# Shaping a minibinder for holo-[acyl-carrier-protein] synthase

The surface this minibinder covers on holo-[acyl-carrier-protein] synthase runs from a glycine-containing loop to a group of helices, where aromatic side chains lie among arginines. The binder is a helical protein of 92 residues, and it lays its third helix across this surface with its second and fourth helices in support.

Target sequence: MIVGVGIDVVDIGRFAETLERTPALAERVFTPDERKRSIPSQAARFAAKEALAKALGAPVGLQWHDAEVVRDDAGRPWFSVRGTVERRCAVLGVVKVHLSLSHDAGVASAMVVLEGDGTGIDPMGHRPGAATGLRETRPPDDERSVEGTTR

Starting binder sequence: MSLTAEQVIRILELILELIIEYLKENLDEDQRERAIERAEREIDRIIDALEAEGSDDDDYLEAVLVEIYIISFKFGLDFDEVDEVIERIREQ

Here is the predicted structure of the unmutated complex.
Amino acid sequence: MIVGVGIDVVDIGRFAETLERTPALAERVFTPDERKRSIPSQAARFAAKEALAKALGAPVGLQWHDAEVVRDDAGRPWFSVRGTVERRCAVLGVVKVHLSLSHDAGVASAMVVLEGDGTGIDPMGHRPGAATGLRETRPPDDERSVEGTTR
Amino acid sequence: MSLTAEQVIRILELILELIIEYLKENLDEDQRERAIERAEREIDRIIDALEAEGSDDDDYLEAVLVEIYIISFKFGLDFDEVDEVIERIREQ
């Protein structure tokens, strides 16, 4: 079941200008490996971390370095989570973090969907479009086995 | 670097004032009102969480400080001003 969704967009030009004026931004938000990426890639990763925080219910106190965007064997982006982010995922019963990144027209964007196994706590009614205390009672379309929580 | 939750709340309040001033100087009247309301909601959310948590844990407060920089970036505030506010409050 879906336990959270998040989206964020970042103006790449504004982001690049900010990095030139304030290099410490990269140190505060990115791991060393993430800081090696191109500026559009870093902007997309910034958007990804914002989208992840929103999907987790915008909890205060998440450490930005506790979520790292990495690539799998097929080159697809993936979140490696630990610490504060991993603990929040466990509370919500998250078994899979889905991530999509894109940039076009000078904007980087990211979308995060959190998939849970139905055992987690709904953390405050942040489910989009819910009409009741439960998502619709029909069988979930996503019964496929998906990988558990991110590594 | 040890800040208390009370000091971080004061930083957030000062940063909001700076964001509002920046938005008034840089946005048209119709965009400005919505942007100010958004900034107020973002900052108030964090202040409410700090008050409810009541914790002076260094890792927790450091995460909040990073979020202050992120919010400042999104609203266009200069990080030199953010640094100055943080240092001023730390010295009190």
């Amino acid at each position: 079941m879906i336990v959270g969704v998040g989206i964020d967009v970042v103006d790449i030009g504004r982001f690049a200008e900010t990095l030139e004026r304030t290099p410490a931004l990269a140190e505060r938000v990115f791991t060393p490996d993430e800081r090696k990426r191109s500026i559009p890639s870093q902007a997309a990763r910034f958007a990804a971390k914002e989208a992840l925080a929103k999907a987790l219910g915008a909890p205060v106190g998440l450490q930005w370095h506790d979520a790292e965007v990495v690539r799998d064997d097929a080159g697809r982006p993936w979140f490696s989570v630990r610490g504060t982010v991993e603990r929040r995922c466990a509370v919500l019963g998250v078994v899979k973090v889905h991530l999509s990144l894109s940039h076009d027209a000078g904007v980087a964007s990211a979308m995060v969907v959190l998939e849970g196994d139905g055992t987690g706590i709904d953390p405050m009614g942040h489910r989009p479009g819910a009409a009741t205390g439960l998502r619709e009672t029909r069988p979930p379309d996503d019964e496929r086995s998906v990988e558990g929580t991110t590594r | 670097m040890s800040l208390t939750a009370e000091q971080v709340i004061r930083i957030l309040e000062l940063i909001l004032e700076l964001i509002i001033e920046y938005l008034k100087e840089n946005l048209d009247e119709d965009q400005r009102e919505r942007a100010i309301e958004r900034a107020e909601r973002e900052i108030d959310r964090i202040i409410d969480a700090l008050e409810a948590e009541g914790s002076d844990d260094d890792d927790y407060l450091e995460a909040v400080l990073v979020e202050i920089y992120i919010i400042s970036f999104k609203f266009g505030l200069d990080f030199d001003e953010v640094d100055e506010v943080i240092e001023r409050i730390r010295e009190q």

All structures and outcomes here come from computation, not measurement. Each trial changes the best design so far, called the template, and its changes are kept only if they improve on it.

## Trial 1: F73→S

The F73→S variant falls far short of the template in predicted binding. In the binder's third helix, F73 rests against target R14, F15, T18 and F46, and its backbone hydrogen-bonds to R14. With serine, the binder cannot be placed reliably on the target. A small polar group probably cannot replace the ring's broad nonpolar surface. F73 stays.

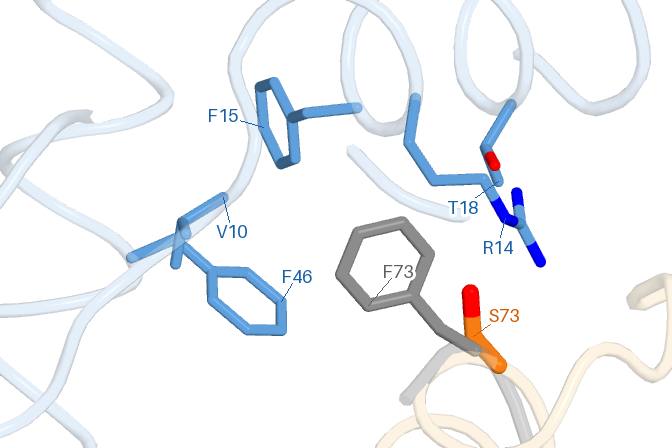
F73→S laid onto the earlier pose near target V10, R14, F15, T18 and F46, with the old side chain gray, the new one orange and target residues blue. Dashes in these pictures mark polar contacts in a single prediction; a bond that most other predictions lack is treated as absent in the text.

## Trial 2: E42→K and D83→E

In this prediction, E42→K and D83→E make the binder stickier toward the target. Position 42, in the binder's second helix, has no lasting contact before or after. In the fourth helix, D83 gives up a salt bridge to target R28, and the longer glutamate only brushes target T22.

The binder also shifts on the target. These contacts do not explain the gain, and neither change can take the credit alone. Both enter the template.

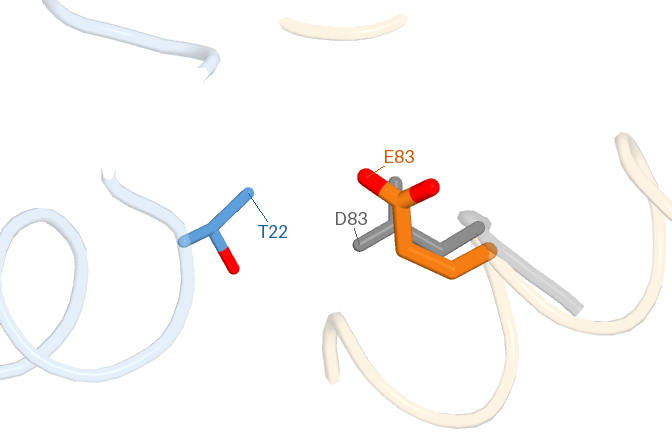
D83→E beside target T22, with the old binder laid onto the new pose.

## Trial 3: R38→D, F73→W and D80→A

For R38→D, F73→W and D80→A, predicted binding is about steady. Tryptophan keeps the template ring's contacts with target V10, R14, F15, T18 and F46 and adds a hydrogen bond to T18. The pose shifts, and the backbone of binder loop residues G76 and L77 bonds to target R14.

Meanwhile, A80 in the fourth helix loses a salt bridge to target R21, and D38 in the second loses faint contact with the target's tail. The site seems to have room for a larger ring, though gains and losses may cancel. The template stands.

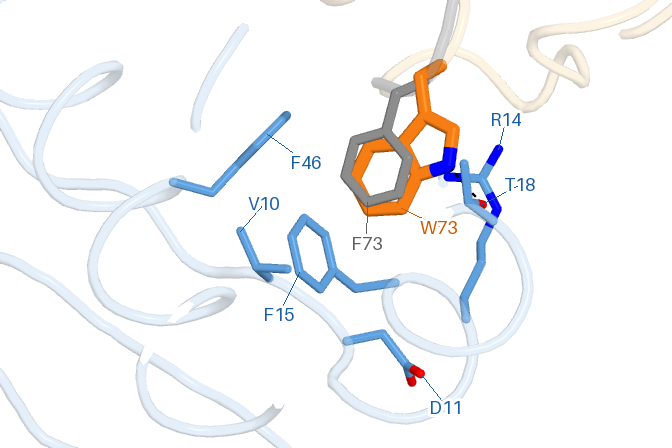
F73→W among target V10, R14, F15, T18 and F46.

## Trial 4: A63→W

A63→W is a loss for predicted binding. The alanine, in the binder's third helix, sits against target G61, whereas tryptophan only grazes target R28 and W64. The binder moves: I46 leaves target V60, Y60 leaves target G61, and Y69 trades target R28 for T22.

Glycine has no side chain and lets a helix come very close, so a bulky ring opposite it probably disrupts a snug fit. The template keeps A63.

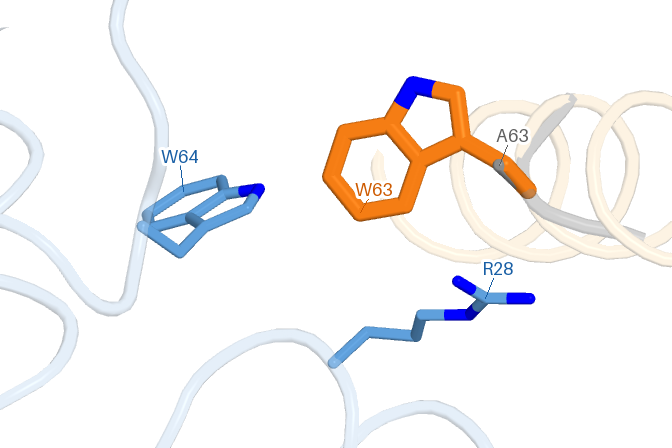
A63→W near target R28 and W64, with the old binder laid onto the new pose.

## Trial 5: L65→V, K74→E and F79→L

Introduce L65→V, K74→E and F79→L, and you get no real shift in expected binding. In the third helix, V65 loses a faint touch on target R28, and E74 loses lysine's salt bridge to target D8 and hydrogen bond to the target's V9 backbone. In the fourth, L79 keeps contact with target T18 but not T22, and the pose moves.

Putting a negative charge near an aspartate looks costly, so the contacts leave this result unexplained. None of the changes is kept.

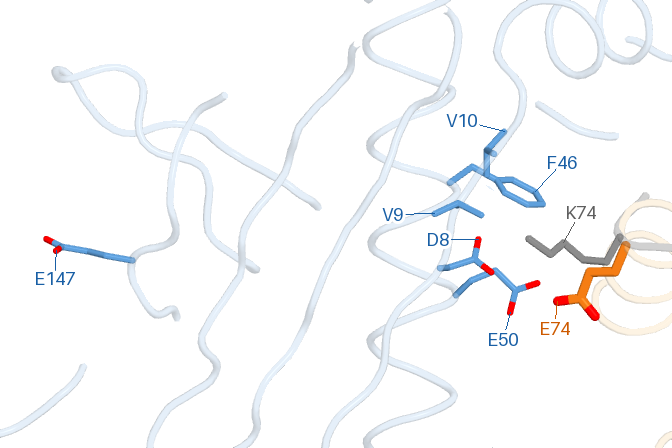
K74→E with target D8, V9, V10, F46 and E50.

## Trial 6: R45→K

The R45→K variant's modelled binding parallels the template's. Arginine, in the binder's second helix, just skims target G57 and A58, while lysine hydrogen-bonds to the backbone of both. Its amino group suits a loop's backbone oxygens, but such bonds compete with water and may bring little net benefit. The template is unchanged.

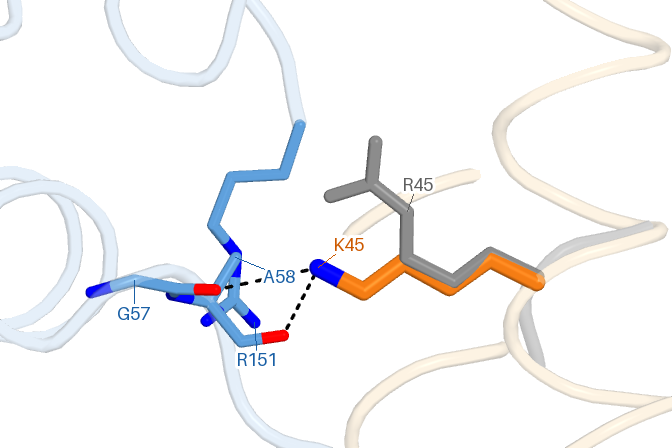
R45→K near target G57, A58 and R151.

## Trial 7: R38→M, Y69→Q and F73→E

As modelled, R38→M, Y69→Q and F73→E leave the binder far less sticky. In the template, R38 brushes the target's tail, Y69 lies against target R28, and F73 covers the patch around target F15 and F46. The variant has no dependable pose.

The third helix loses two aromatic rings, and a charge replaces the one on a largely nonpolar patch. Trial 1 makes F73→E a likely contributor, though its share cannot be separated. All three changes are dropped.

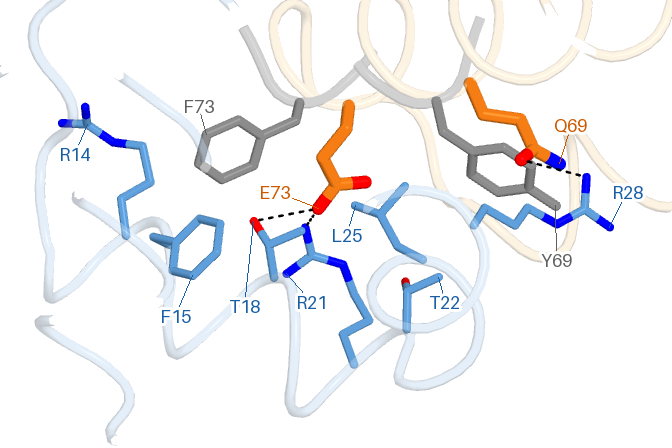
F73→E and Y69→Q with target R14, F15, T18, T22, L25 and R28.

## Trial 8: R45→K, I70→V and F79→L

For R45→K, I70→V and F79→L, predicted binding is much higher. K45 again bonds to the backbone of target G57 and A58. In the third helix, the smaller V70 keeps isoleucine's contacts with target F46 and W64 and also meets E50. L79 holds on to target T18 and T22 and adds L25, while binder D80 gains a hydrogen bond to T22.

Trimming two nonpolar side chains may let the helices settle better. Yet R45→K is neutral alone, F79→L belongs to a neutral set in trial 5, and I70→V is not isolated, so the credit goes to the combination. All three join the template.

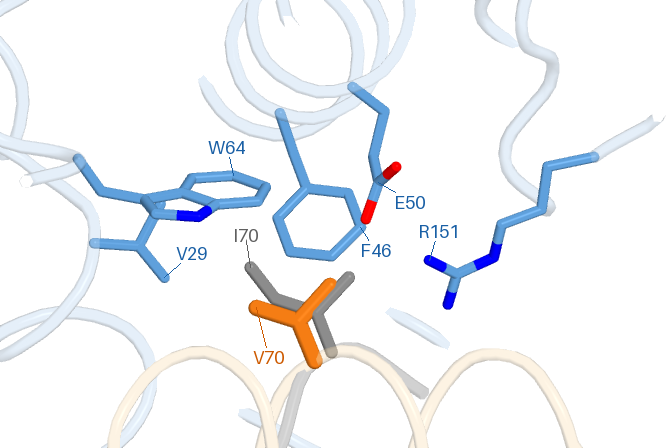
I70→V among target V29, F46, E50 and W64.

## Trial 9: R41→H

R41→H is predicted to be binding-neutral. Neither side chain at this position in the binder's second helix makes lasting contact with the target, which probably explains why its size and charge matter little. R41 remains.

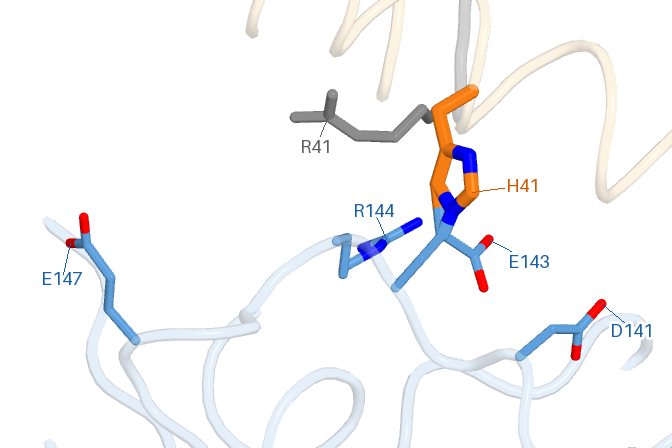
R41→H with target D141, E143, R144 and E147.

## Trial 10: K42→W, A63→G and L77→E

Introduce K42→W, A63→G and L77→E, and the result is a steep decline in computed binding. W42 finds target E143 and R144, where lysine had no regular partner. However, G63 replaces alanine's firm contact on target G61 with glancing ones along that loop, and E77, in the binder's own loop, loses a light touch on target R14. The pose shifts, and binder K74 loses its bond to target V9.

Glycine removes a contacting methyl group and tends to loosen helices, which may contribute, but no single change is proven responsible. The template stays as it is.

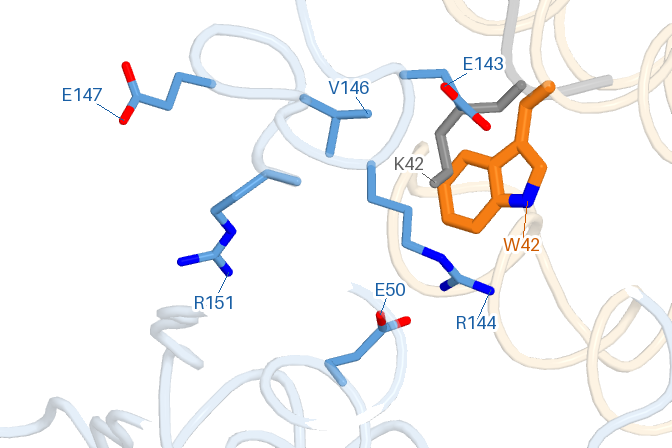
K42→W near target E143, R144, V146 and E147.

## Trial 11: E40→D and D80→N

The variant with E40→D and D80→N roughly matches the template in predicted binding. Position 40, in the second helix, has no stable target contact either way. N80 keeps aspartate's hydrogen bond to target T22 but, being uncharged, loses the salt bridge to target R21. As in trial 3, that bridge appears dispensable. Neither change is adopted.

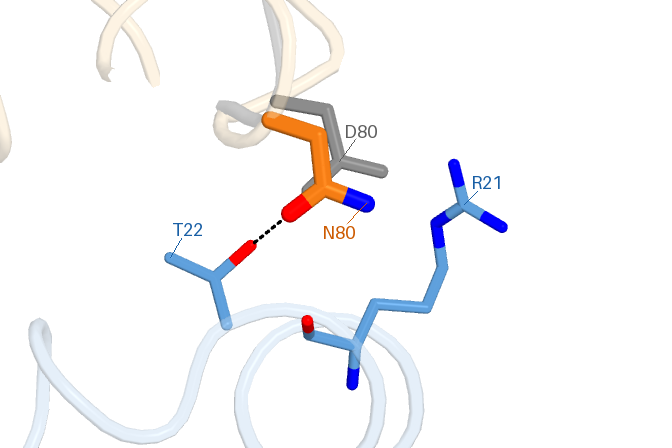
D80→N beside target R21 and T22.

## Trial 12: V66→T

In the model, V66→T renders the binder stickier toward the target. Valine, midway along the third helix, nestles against target R28 and W64. Threonine keeps those contacts and adds a hydrogen bond to R28. The backbone of binder E62 also gains a bond to R28, while binder D80 loses its bond to target T22.

Threonine is close to valine in shape, with a hydroxyl in place of one methyl, so it plausibly offers the arginine a polar partner without spoiling the fit. T66 enters the template.

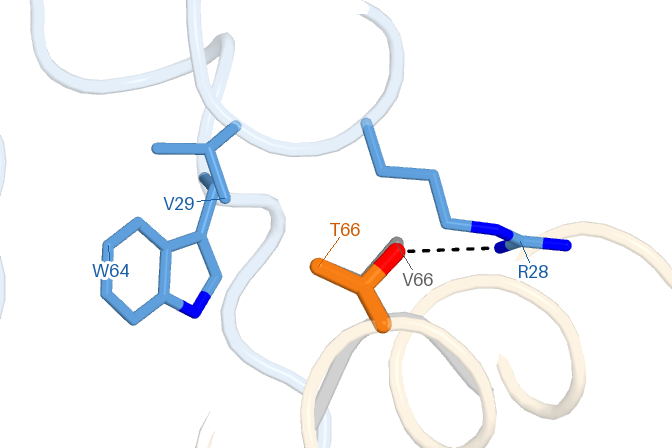
V66→T with target R28, V29 and W64.

## Trial 13: E62→P, L77→A and L79→Y

For E62→P, L77→A and L79→Y, expected binding is much lower. P62, early in the third helix, loses glutamate's salt bridge and backbone hydrogen bond to target R28. A77 loses the backbone bond that L77 now makes to target R14, and Y79 meets target T18 and T22 but not L25. Elsewhere, binder V70 parts from target E50 and K74 from target V9, although A63 gains target Q63.

Proline may distort the helix, and tyrosine may fit less well than leucine, but the effects cannot be told apart. The changes are discarded.

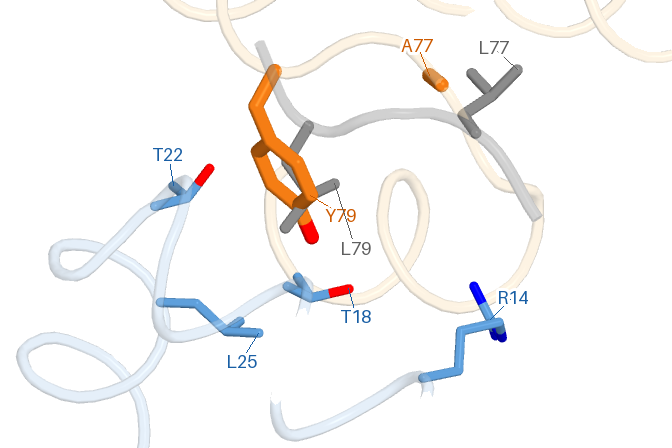
L79→Y and L77→A near target R14, T18, T22 and L25.

## Trial 14: D44→N

D44→N is neutral for modelled binding. It removes a charge from the binder's second helix at a position where neither residue engages the target consistently, so there is probably little to gain or lose. D44 stays.

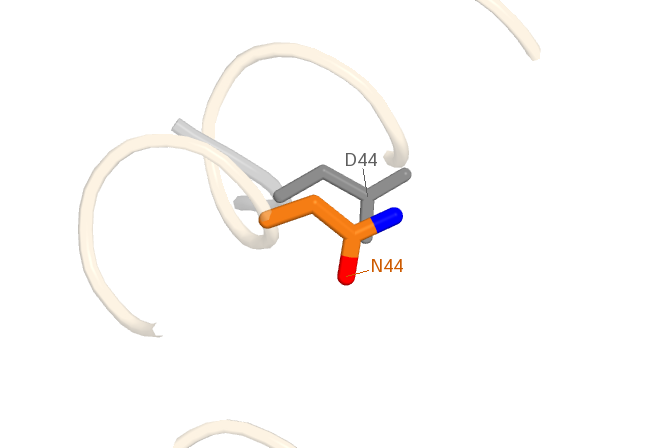
D44→N, with no target residue near enough to be drawn.

## Trial 15: E67→D and L79→F

Introduce E67→D and L79→F, and you get a decline in predicted binding. In the third helix, the shorter D67 keeps the hydrogen bond to target W64 and no longer sits close to the like charge of target E50, which ought to help. F79 keeps target T18 and T22 but loses L25, which binder F73 now touches. Binder D78 also loses its salt bridge to target R21.

Together with trial 13, this hints that leucine suits position 79 better than a ring in this template, though neither trial isolates it. The template is retained.

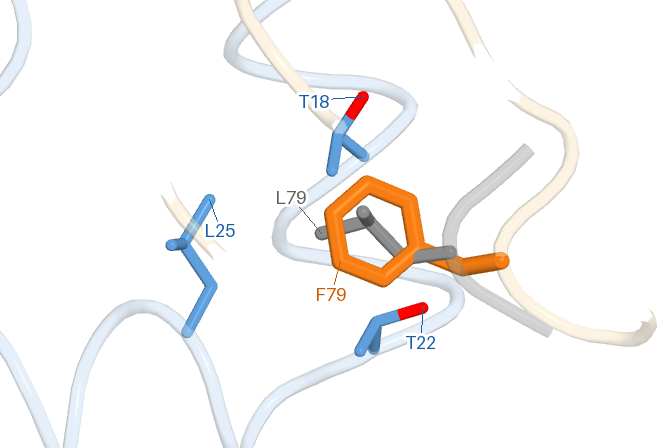
L79→F beside target T18, T22 and L25.

## Trial 16: I46→V, E62→R and L65→M

With I46→V, E62→R and L65→M, computed binding runs about level with the template's. V46, in the second helix, still leans on target V60, and M65 grazes target R28 just as leucine does. R62 loses the salt bridge and backbone bond to R28, while binder D80 regains its bond to target T22.

Even a charge reversal is tolerated in this company, suggesting that E62's links to R28 are not essential. Nothing is carried forward.

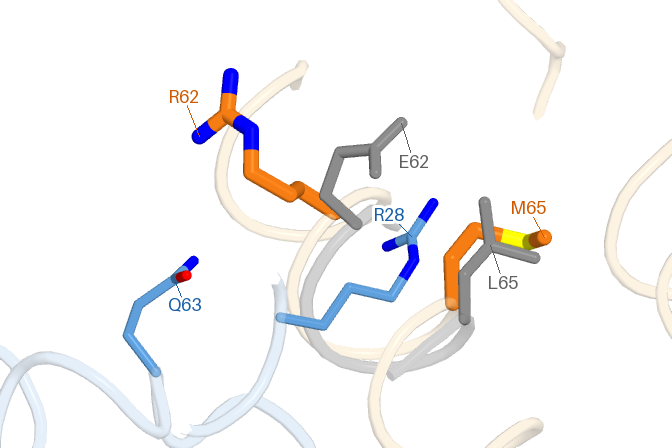
E62→R and L65→M near target R28 and Q63.

## Trial 17: E62→Q, F73→Y and D78→E

As predicted, the binder with E62→Q, F73→Y and D78→E is about as sticky as the template. Q62 keeps the backbone bond to target R28 and swaps the salt bridge for a hydrogen bond. Y73 retains target R14, F15, T18 and F46 but not V10, and E78 in the loop reduces a salt bridge with target R21 to a slight touch. Binder A63 gains target Q63, while Y60 loses target V60.

Once again, an aromatic ring seems to serve at position 73. The template does not change.

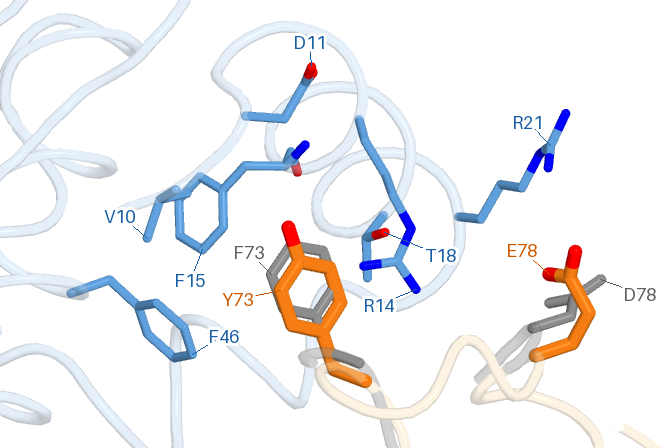
F73→Y and D78→E with target V10, R14, F15, T18, R21 and F46.

## The final design

The best design is the template from trial 12, which carries E42→K, R45→K, V66→T, I70→V, F79→L and D83→E. Its predicted binding is far better than the starting binder's, and its interface is modelled with confidence.

Final binder sequence: MSLTAEQVIRILELILELIIEYLKENLDEDQRERAIERAERKIDKIIDALEAEGSDDDDYLEAVLTEIYVISFKFGLDLDEVEEVIERIREQ

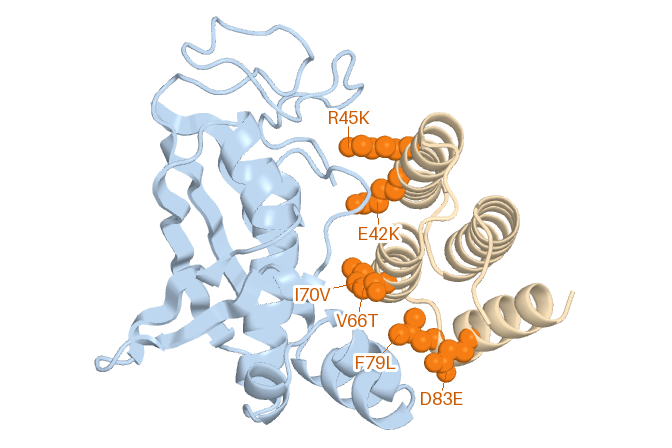
The final complex, with the target pale blue, the binder pale orange and side chains that differ from the start as orange spheres.

## What this target wants from a binder

The predictions favor an interface carried by the binder's third helix. Position 73 wants an aromatic ring against target R14, F15, T18 and F46, and phenylalanine, tryptophan and tyrosine all appear acceptable. Alanine suits position 63, opposite target G61. Threonine at 66 both fits against and hydrogen-bonds to target R28, and it is the only change that improves predicted binding on its own.

Around this core, the predictions favor modest aliphatic side chains: valine at 70 against target F46 and W64, and leucine at 79 against target T18, T22 and L25. Their benefit is seen together with lysine at 45, which reaches the backbone of the target's loop. Binder I46, A49 and Y60 cover target V60 on the same loop.

Salt bridges look more negotiable, since those from binder positions 62, 74, 78, 80 and 83 each disappear in some variant without a net predicted loss. The clearest things to avoid are a small polar residue at 73 and bulk at 63. On the weaker evidence of combined changes, the predictions also disfavor a charge at 73, glycine or proline in the third helix, and a return to a ring at 79.